A tryptophan on a loop, with two cysteines nearby, marks the site this design addresses on peptide methionine sulfoxide reductase MsrB, an enzyme that repairs oxidized methionine. The design is a minibinder of 65 residues. Every structure and binding effect described here is computed, and none is measured.

Target sequence: MSTSDKISKSEDEWRRQLTPIQYDILRKRGTERPFSGAYHNHHVDGVYHCAGCGLDLFRSDAKFDSGCGWPSYFQPTASDRIIEKPDNSHGMVRTEVICRRCGGHLGHVFNDGPAPTGLRYCINSAAITFIPDPPAPKPE

Starting binder: QPAYWLSIFVNGKAVMAVPLEIDGDTYRASSVDDKPYEPEKLPKPDTFRVTTEGKEYRARLFPSP

Predicted complex (target, then binder):
């Protein structure tokens, strides 16, 4: 994904587009309370998209139950959908996960996840939306 | 915001989490069991017992997302 695909808006434009919780998370790097969001206990086939810009970020087949209270994925749809950057806040060394297109904060990635990647992308529900897969084609 | 969370399991399923509070070089969950926690030293993923309000639960530590 090239730099020509990125989106830039003013914070006032984001405030008008996003709900207060979406803005707090995507733009202010907030974190929703555990077990409070729409997707921590969500088991439907489909794709999770950035709530700010609509970019596809995670597929349902990478989603797993981590017990942490936030939706968890062992990989994104593709590596070029997200940016990972160091985050030293709160006395911790973490890796922040950011939407590649709009720069929205999504959550963090950890090394305590399952096979095949060993990774846990821990994502705020309010940072994403969900689109279910279409029905499978009929066999001929 | 909290650096770590204590997830509480009921019947093998995580149902809630509480934030850990900083207490010097350790962390505490005063609303649960008021024990010191050292999240960097615990094996992961691992569960352990906690007792709160007279009931025993399994729990696990997670870093904040």
């Amino acid at each position: 994904m090239s730099t020509s695909d990125k989106i830039s808006k003013s914070e006032d434009e984001w405030r008008r587009q996003l709900t207060p919780i979406q803005y707090d998370i995507l733009r202010k790097r907030g974190t929703e309370r555990p077990f409070s969001g729409a997707y921590h206990n969500h088991h439907v086939d489909g794709v999770y998209h950035c709530a700010g810009c609509g970019l596809d970020l995670f597929r349902s087949d990478a989603k797993f139950d981590s017990g942490c209270g936030w939706p968890s994925y062992f990989q994104p749809t593709a590596s070029d959908r997200i940016i990972e950057k160091p985050d030293n806040s709160h006395g911790m060394v973490r890796t922040e996960v950011i939407c590649r297109r709009c720069g929205g904060h999504l959550g963090h990635v950890f090394n305590d996840g399952p096979a095949p990647t060993g990774l846990r992308y821990c994502i705020n529900s309010a940072a994403i939306t969900f689109i279910p897969d279409p029905p499978a084609p009929k066999p001929e | 915001q909290p650096a770590y969370w204590l997830s509480i399991f009921v019947n093998g399923k995580a149902v809630m989490a509480v934030p850990l509070e900083i207490d010097g070089d350790t962390y505490r969950a005063s609303s649960v069991d008021d024990k010191p926690y050292e999240p960097e030293k615990l094996p992961k993923p691992d569960t352990f017992r906690v007792t709160t309000e007279g009931k025993e639960y399994r729990a696990r530590l997670f870093p904040s997302p």

The target's tryptophan is Trp70, and the binder meets it with Trp5 and the C-terminal Pro65. Binder Phe62 and Pro63 lie against the target just ahead of that terminus. Binder Ala14 and Ala17 face the target loop carrying Pro34 and Phe35, and the binder's N-terminus rests by target His90 and Met92. Each candidate is made from, and compared with, the best design so far, called the reference.

The first candidate combines A17F, in strand 2, with P63L, in strand 6. The predicted consequence is greatly weakened binding. In the reference, binder Ala17 sits against target Pro34 and Phe35, and binder Pro63 against target Phe110. The candidate has no reliable pose from which to read new contacts. Crowding by the larger side chains is plausible, but neither mutation can be singled out.

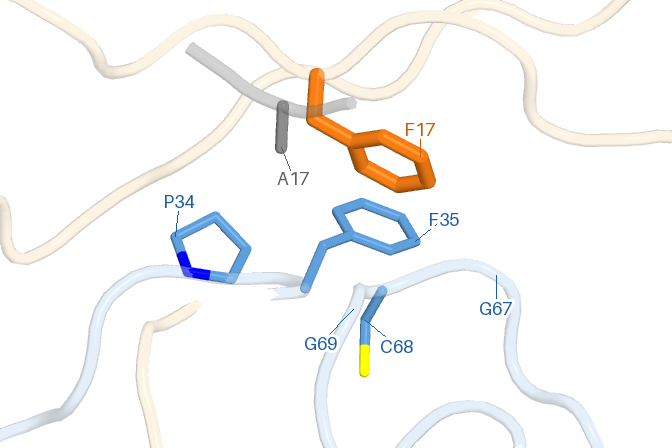
A17F near target Pro34, Phe35 and Gly67, with the old side chain in gray, the new one in orange and target residues in blue. Here and below, any dashes link polar atoms that lie close in one sampled model; the text counts only contacts that most of the models share.

With the loop mutations D33E and P65A applied, binding is predicted to be enhanced. Binder position 33 makes no lasting contact in either form. Binder Pro65 lies against target Thr31, Trp70 and Cys122 and hydrogen-bonds through its backbone to His108. Ala65 keeps the Trp70, Cys122 and His108 contacts and now makes a backbone hydrogen bond to Thr31. That makes P65A the likelier contributor, although this pair cannot establish it. Both mutations enter the reference.

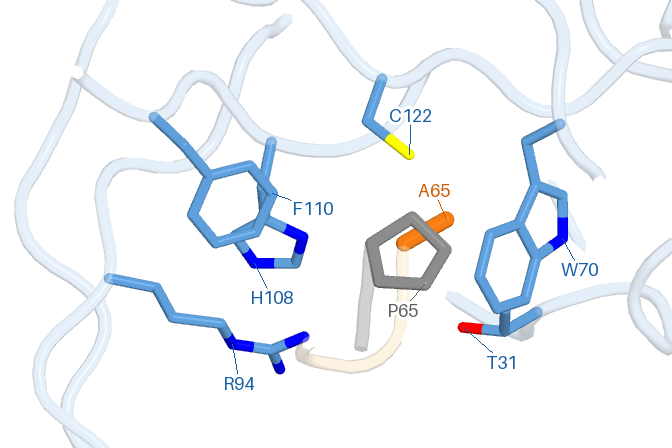
P65A among target Thr31, Trp70, His108 and Cys122.

The F62W candidate, modelled with the target, appears to be a much weaker binder. Binder Phe62, in strand 6, rests on target Gly67, Cys68 and Arg120. Tryptophan keeps these partners and adds Ser66, while binder Trp5 picks up target Arg33. The contacts do not explain the loss, a reminder that touching more of a target need not mean fitting it better.

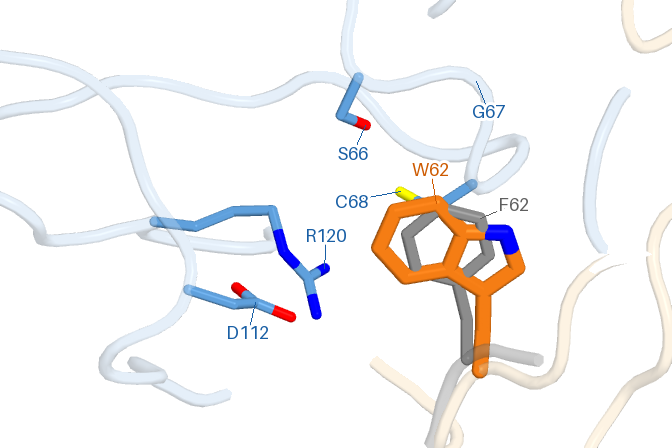
F62W beside target Ser66, Gly67, Cys68 and Arg120.

A candidate carrying A14W and F62Y is predicted to associate far less readily than the reference. Binder Ala14, in strand 2, contacts target Phe35 and Gly67, and binder Phe62 meets that same glycine. Both mutations therefore add bulk around one target loop, and tyrosine also brings a hydroxyl that would need a partner if buried. No trustworthy pose emerges, and either change could be responsible.

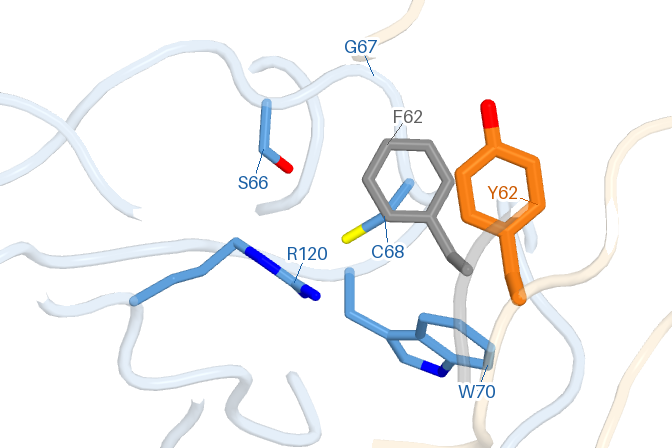
F62Y with target Gly67, Cys68, Trp70 and Arg120.

Think of E38R, in strand 4, as a predicted upgrade to binding. Neither the glutamate nor the arginine holds a contact with the target, so the interface offers no direct explanation. Reversing the charge might alter longer-range electrostatics or interactions within the binder. Arg38 joins the reference.

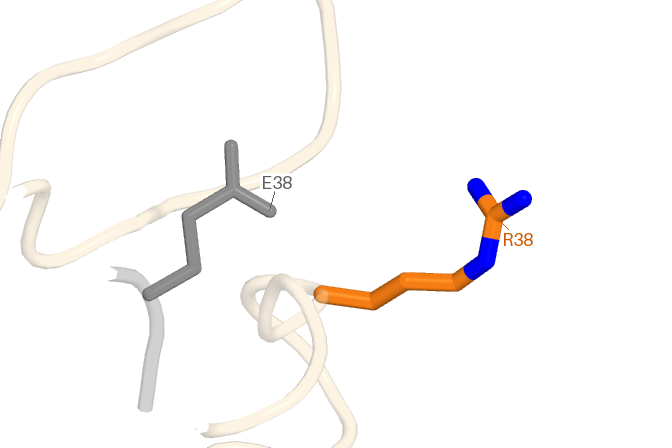
E38R, with the old binder laid onto the new pose and no target residue close enough to draw.

The A17G candidate is expected to bind about as well as the reference. Without its methyl group, binder position 17 only grazes target Pro34 and Phe35, while binder Trp5 gains contact with target Arg33. Either the methyl contributes little or the new contact makes up for it. A tie does not displace the reference, so Ala17 stays.

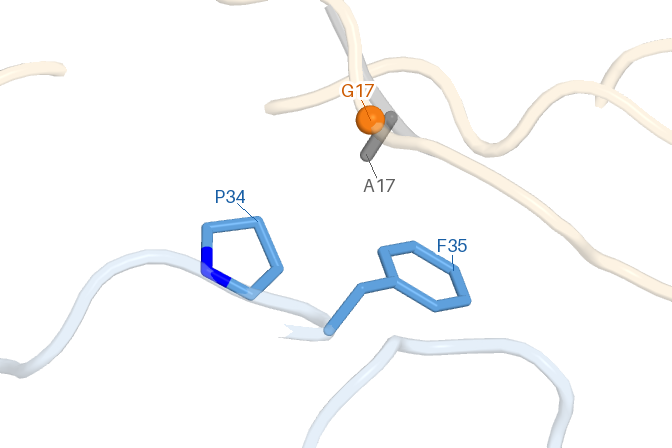
A17G opposite target Pro34 and Phe35.

The computed consequence of Y4W, in strand 1, is preserved binding. Both aromatic side chains lie against target Met92, whose flexible, sulfur-bearing chain generally pairs well with rings. Binder Gln1, which in the current reference hydrogen-bonds to the backbone of target Thr31, loses that bond at no evident net cost. The reference keeps Tyr4.

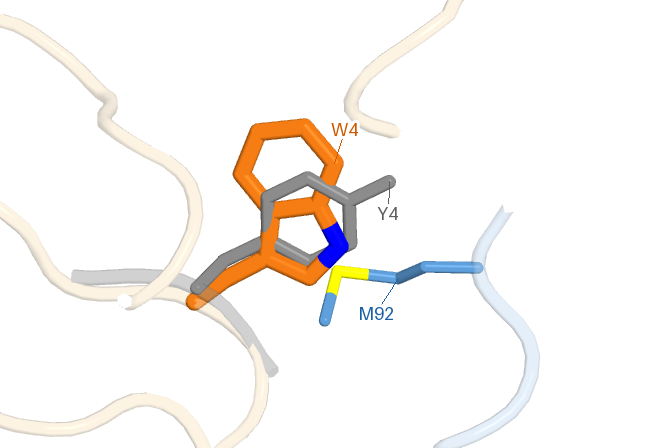
Y4W next to target Met92.

With S64P applied in the C-terminal loop, predicted binding is maintained. Binder Ser64 hydrogen-bonds to target Arg94 through its backbone, and proline does the same, which suggests the serine hydroxyl is dispensable. Pro64 also meets target Met92, but binder Ala3 leaves that methionine and binder Gln1 loses its bond to target Thr31. The gains and losses may cancel, and the mutation is not kept.

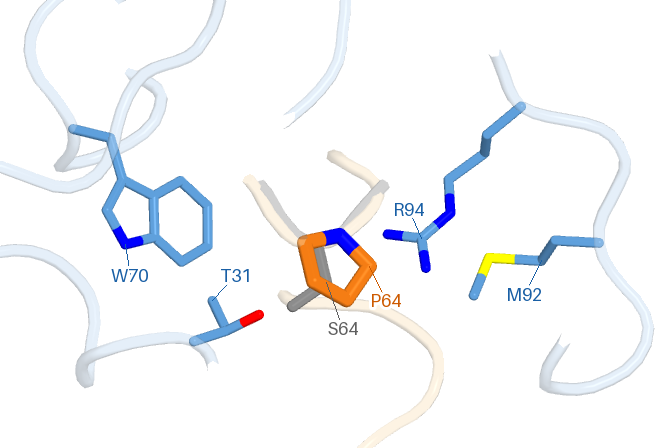
S64P with target Thr31, Trp70, Met92 and Arg94.

Modelled in the complex, the A65P candidate appears to be a far weaker binder. The restored proline contacts target Thr31, Trp70 and Cys122 and keeps the backbone hydrogen bond to Thr31, but the bond to His108 disappears. Because Glu33 remains in the binder, this reversal isolates position 65 and supports a real role for alanine in the earlier predicted gain. Proline bonds to His108 in the starting design and to Thr31 here, so its rigid ring may keep the backbone from reaching both at once.

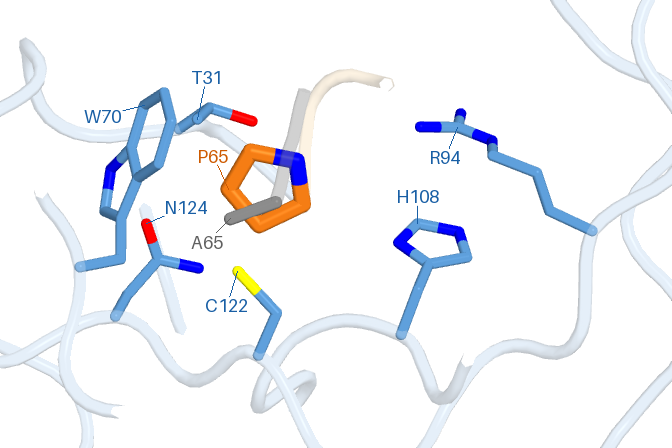
A65P amid target Thr31, Trp70, His108 and Cys122.

The S7M candidate is computed to associate much less readily than the reference. Binder Ser7, in strand 1, hydrogen-bonds to the backbone of target Gly67. Methionine has no hydroxyl to make that bond and needs considerably more room. Either difference could matter, and the candidate cannot be placed on the target securely enough to distinguish them.

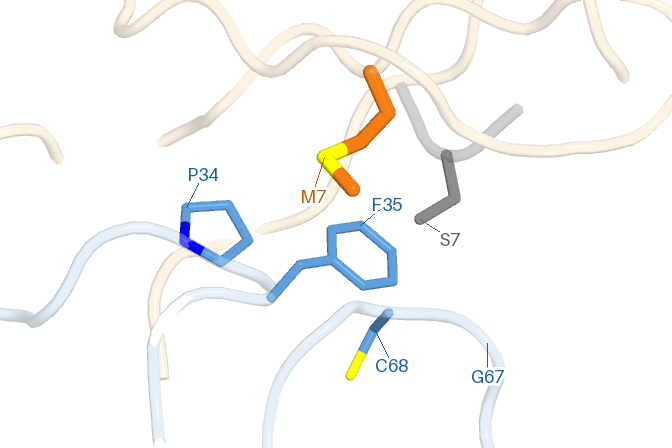
S7M near target Pro34, Phe35, Gly67 and Cys68.

K44A, in a binder loop, can be read as a large upgrade to predicted binding. Neither lysine nor alanine engages the target steadily here, so the contacts leave the gain unexplained. An effect on the loop's conformation is conceivable. A simple preference for net charge fits poorly, since E38R makes the binder more positive and K44A makes it less so. Ala44 is carried forward.

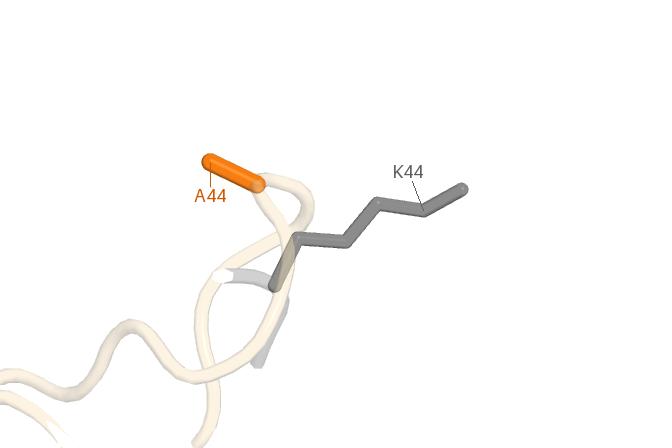
K44A, with the old binder superimposed on the new pose and no target residue within drawing distance.

The candidate with P63Y and A65I is expected to bind far less avidly than the reference. Binder Pro63 normally leans on target Phe110, and binder Ala65 tucks against target Trp70 and Cys122. The mutations enlarge both side chains and remove a proline's restraint on the backbone. With no dependable pose, overfilling this part of the site remains a guess, and the blame cannot be divided.

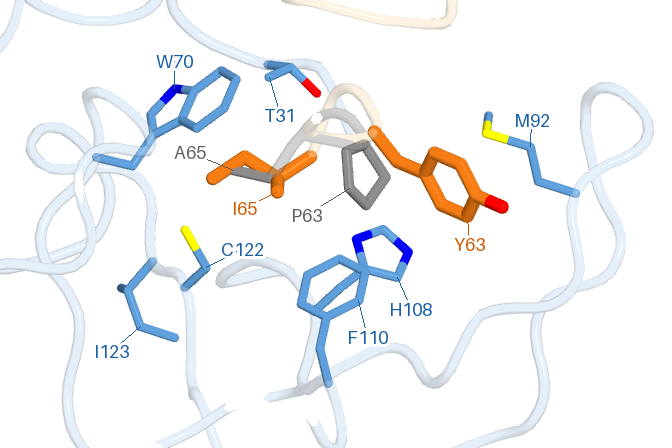
P63Y and A65I with target Thr31, Trp70, His108, Phe110 and Cys122.

For F62A together with A65G, the predicted consequence is sharply weakened binding. The first removes the binder ring that covers target Gly67, Cys68 and Arg120. The second removes the methyl beside target Trp70 and Cys122 and loosens the terminus. Lost packing is a reasonable inference, though the candidate's position is uncertain and neither mutation is tested alone.

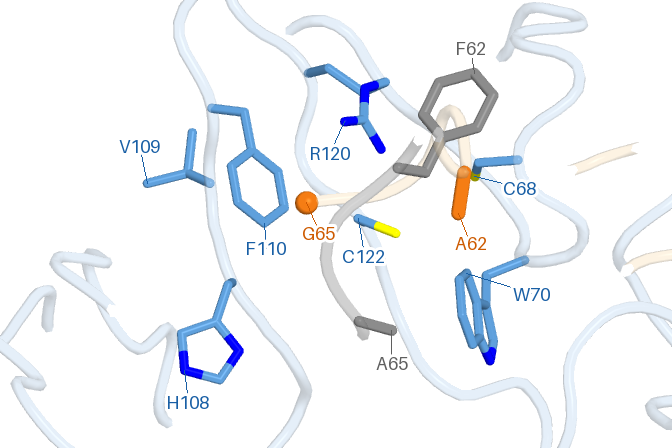
F62A and A65G, laid onto the earlier design's pose, near target Cys68, Trp70, Arg120 and Cys122.

With A3M and A65V applied at opposite ends of the chain, modelled binding is reduced. Binder Met3 keeps alanine's contact with target Met92 and extends to His90. Binder Val65 retains target Trp70, Cys122 and the hydrogen bond to His108, and reaches Gly107 and Ile123, but its bond to Thr31 gives way to simple packing. This resembles the starting proline and suggests that extra packing is a poor trade for that bond, although Met3 may share responsibility.

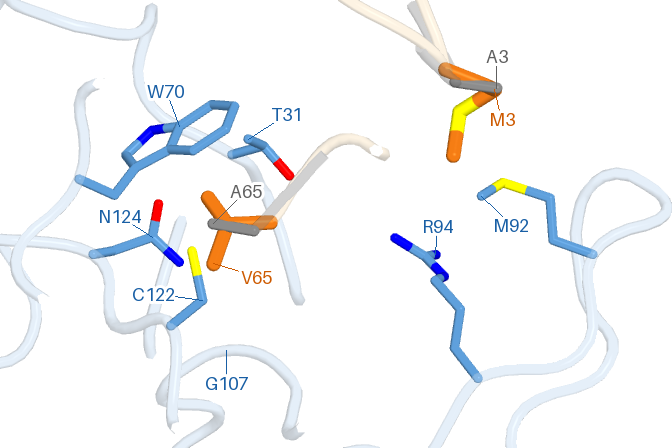
A3M and A65V with target Thr31, Trp70, Met92, Gly107 and Cys122.

The A17L candidate comes out of modelling as a much weaker binder. Where binder Ala17 fits against target Pro34 and Phe35, leucine yields no well-defined complex. A hydrophobic side chain should suit those two rings chemically, so lack of space is the likelier problem. That reading also fits the tolerated glycine and the poor result of the pair containing A17F.

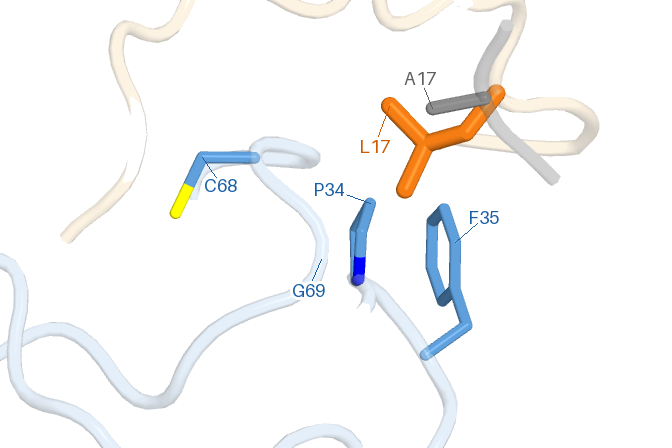
A17L facing target Pro34, Phe35, Cys68 and Gly69.

A candidate pairing F9S, in strand 1, with V15F, in strand 2, is predicted to associate about as readily as the reference. Binder Phe9 only brushes target Gly67, and serine gives up that touch. Binder position 15 skims target Phe35 as either valine or phenylalanine. Both positions seem peripheral, and neither mutation is adopted.

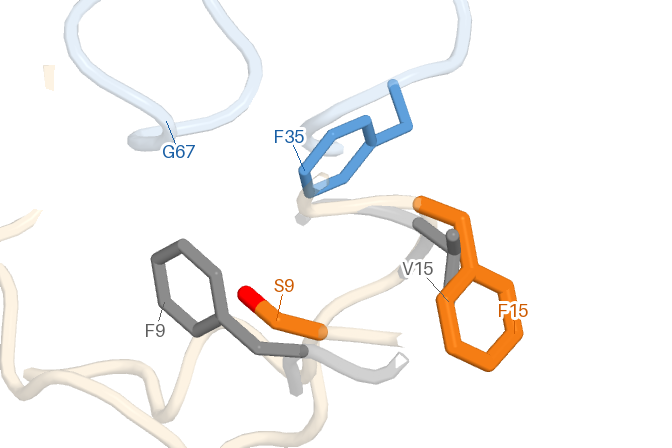
F9S and V15F near target Phe35 and Gly67.

The A17E candidate is expected to bind much less avidly than the reference. It replaces the binder methyl facing target Pro34 and Phe35 with a longer, charged side chain, and no convincing pose results. Burying a carboxylate against nonpolar rings is generally costly, but uncharged leucine also fares badly, so size alone may be enough to account for it.

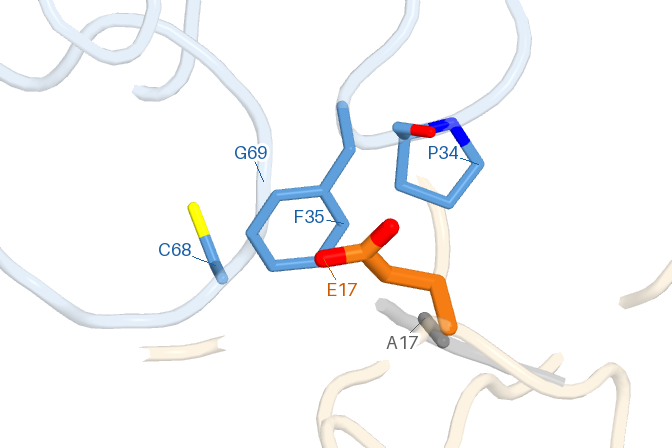
A17E, laid onto the earlier design's pose, beside target Pro34, Phe35, Cys68 and Gly69.

The best design overall carries D33E, E38R, K44A and P65A. It is predicted to bind far better than the starting design, and its interface is modelled with confidence.

Final binder: QPAYWLSIFVNGKAVMAVPLEIDGDTYRASSVEDKPYRPEKLPAPDTFRVTTEGKEYRARLFPSA

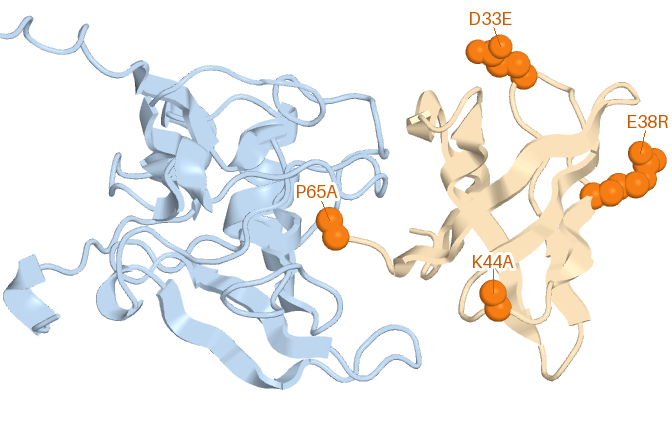
The whole final complex, with the target in pale blue, the binder in pale orange and the side chains that differ from the start as orange spheres.

The predictions favor a binder whose C-terminus fits closely beside target Trp70 and Cys122. Alanine is the best residue tried at binder position 65, where it allows backbone hydrogen bonds to target Thr31 and His108. Position 64 bonds to target Arg94 through its backbone and accepts serine or proline. Phenylalanine is favored over tryptophan at position 62, against target Gly67, Cys68 and Arg120. Proline at position 63, against target Phe110, is worth keeping, although its replacements appear only in paired mutations.

On the binder's first two strands, the predictions favor serine at position 7 for the backbone of target Gly67, and alanine or glycine at position 17 opposite target Pro34 and Phe35. Position 14 probably needs to stay small too, on weaker evidence. Binder Trp5 spans target Pro34 and Trp70 but is never varied, and either tyrosine or tryptophan serves at position 4 against target Met92. Away from the interface, binder Arg38 and Ala44 improve predicted binding for reasons the contacts do not reveal. The changes to avoid are added bulk at the close-fitting positions, proline at the terminus, and trimming Phe62 and Ala65 together.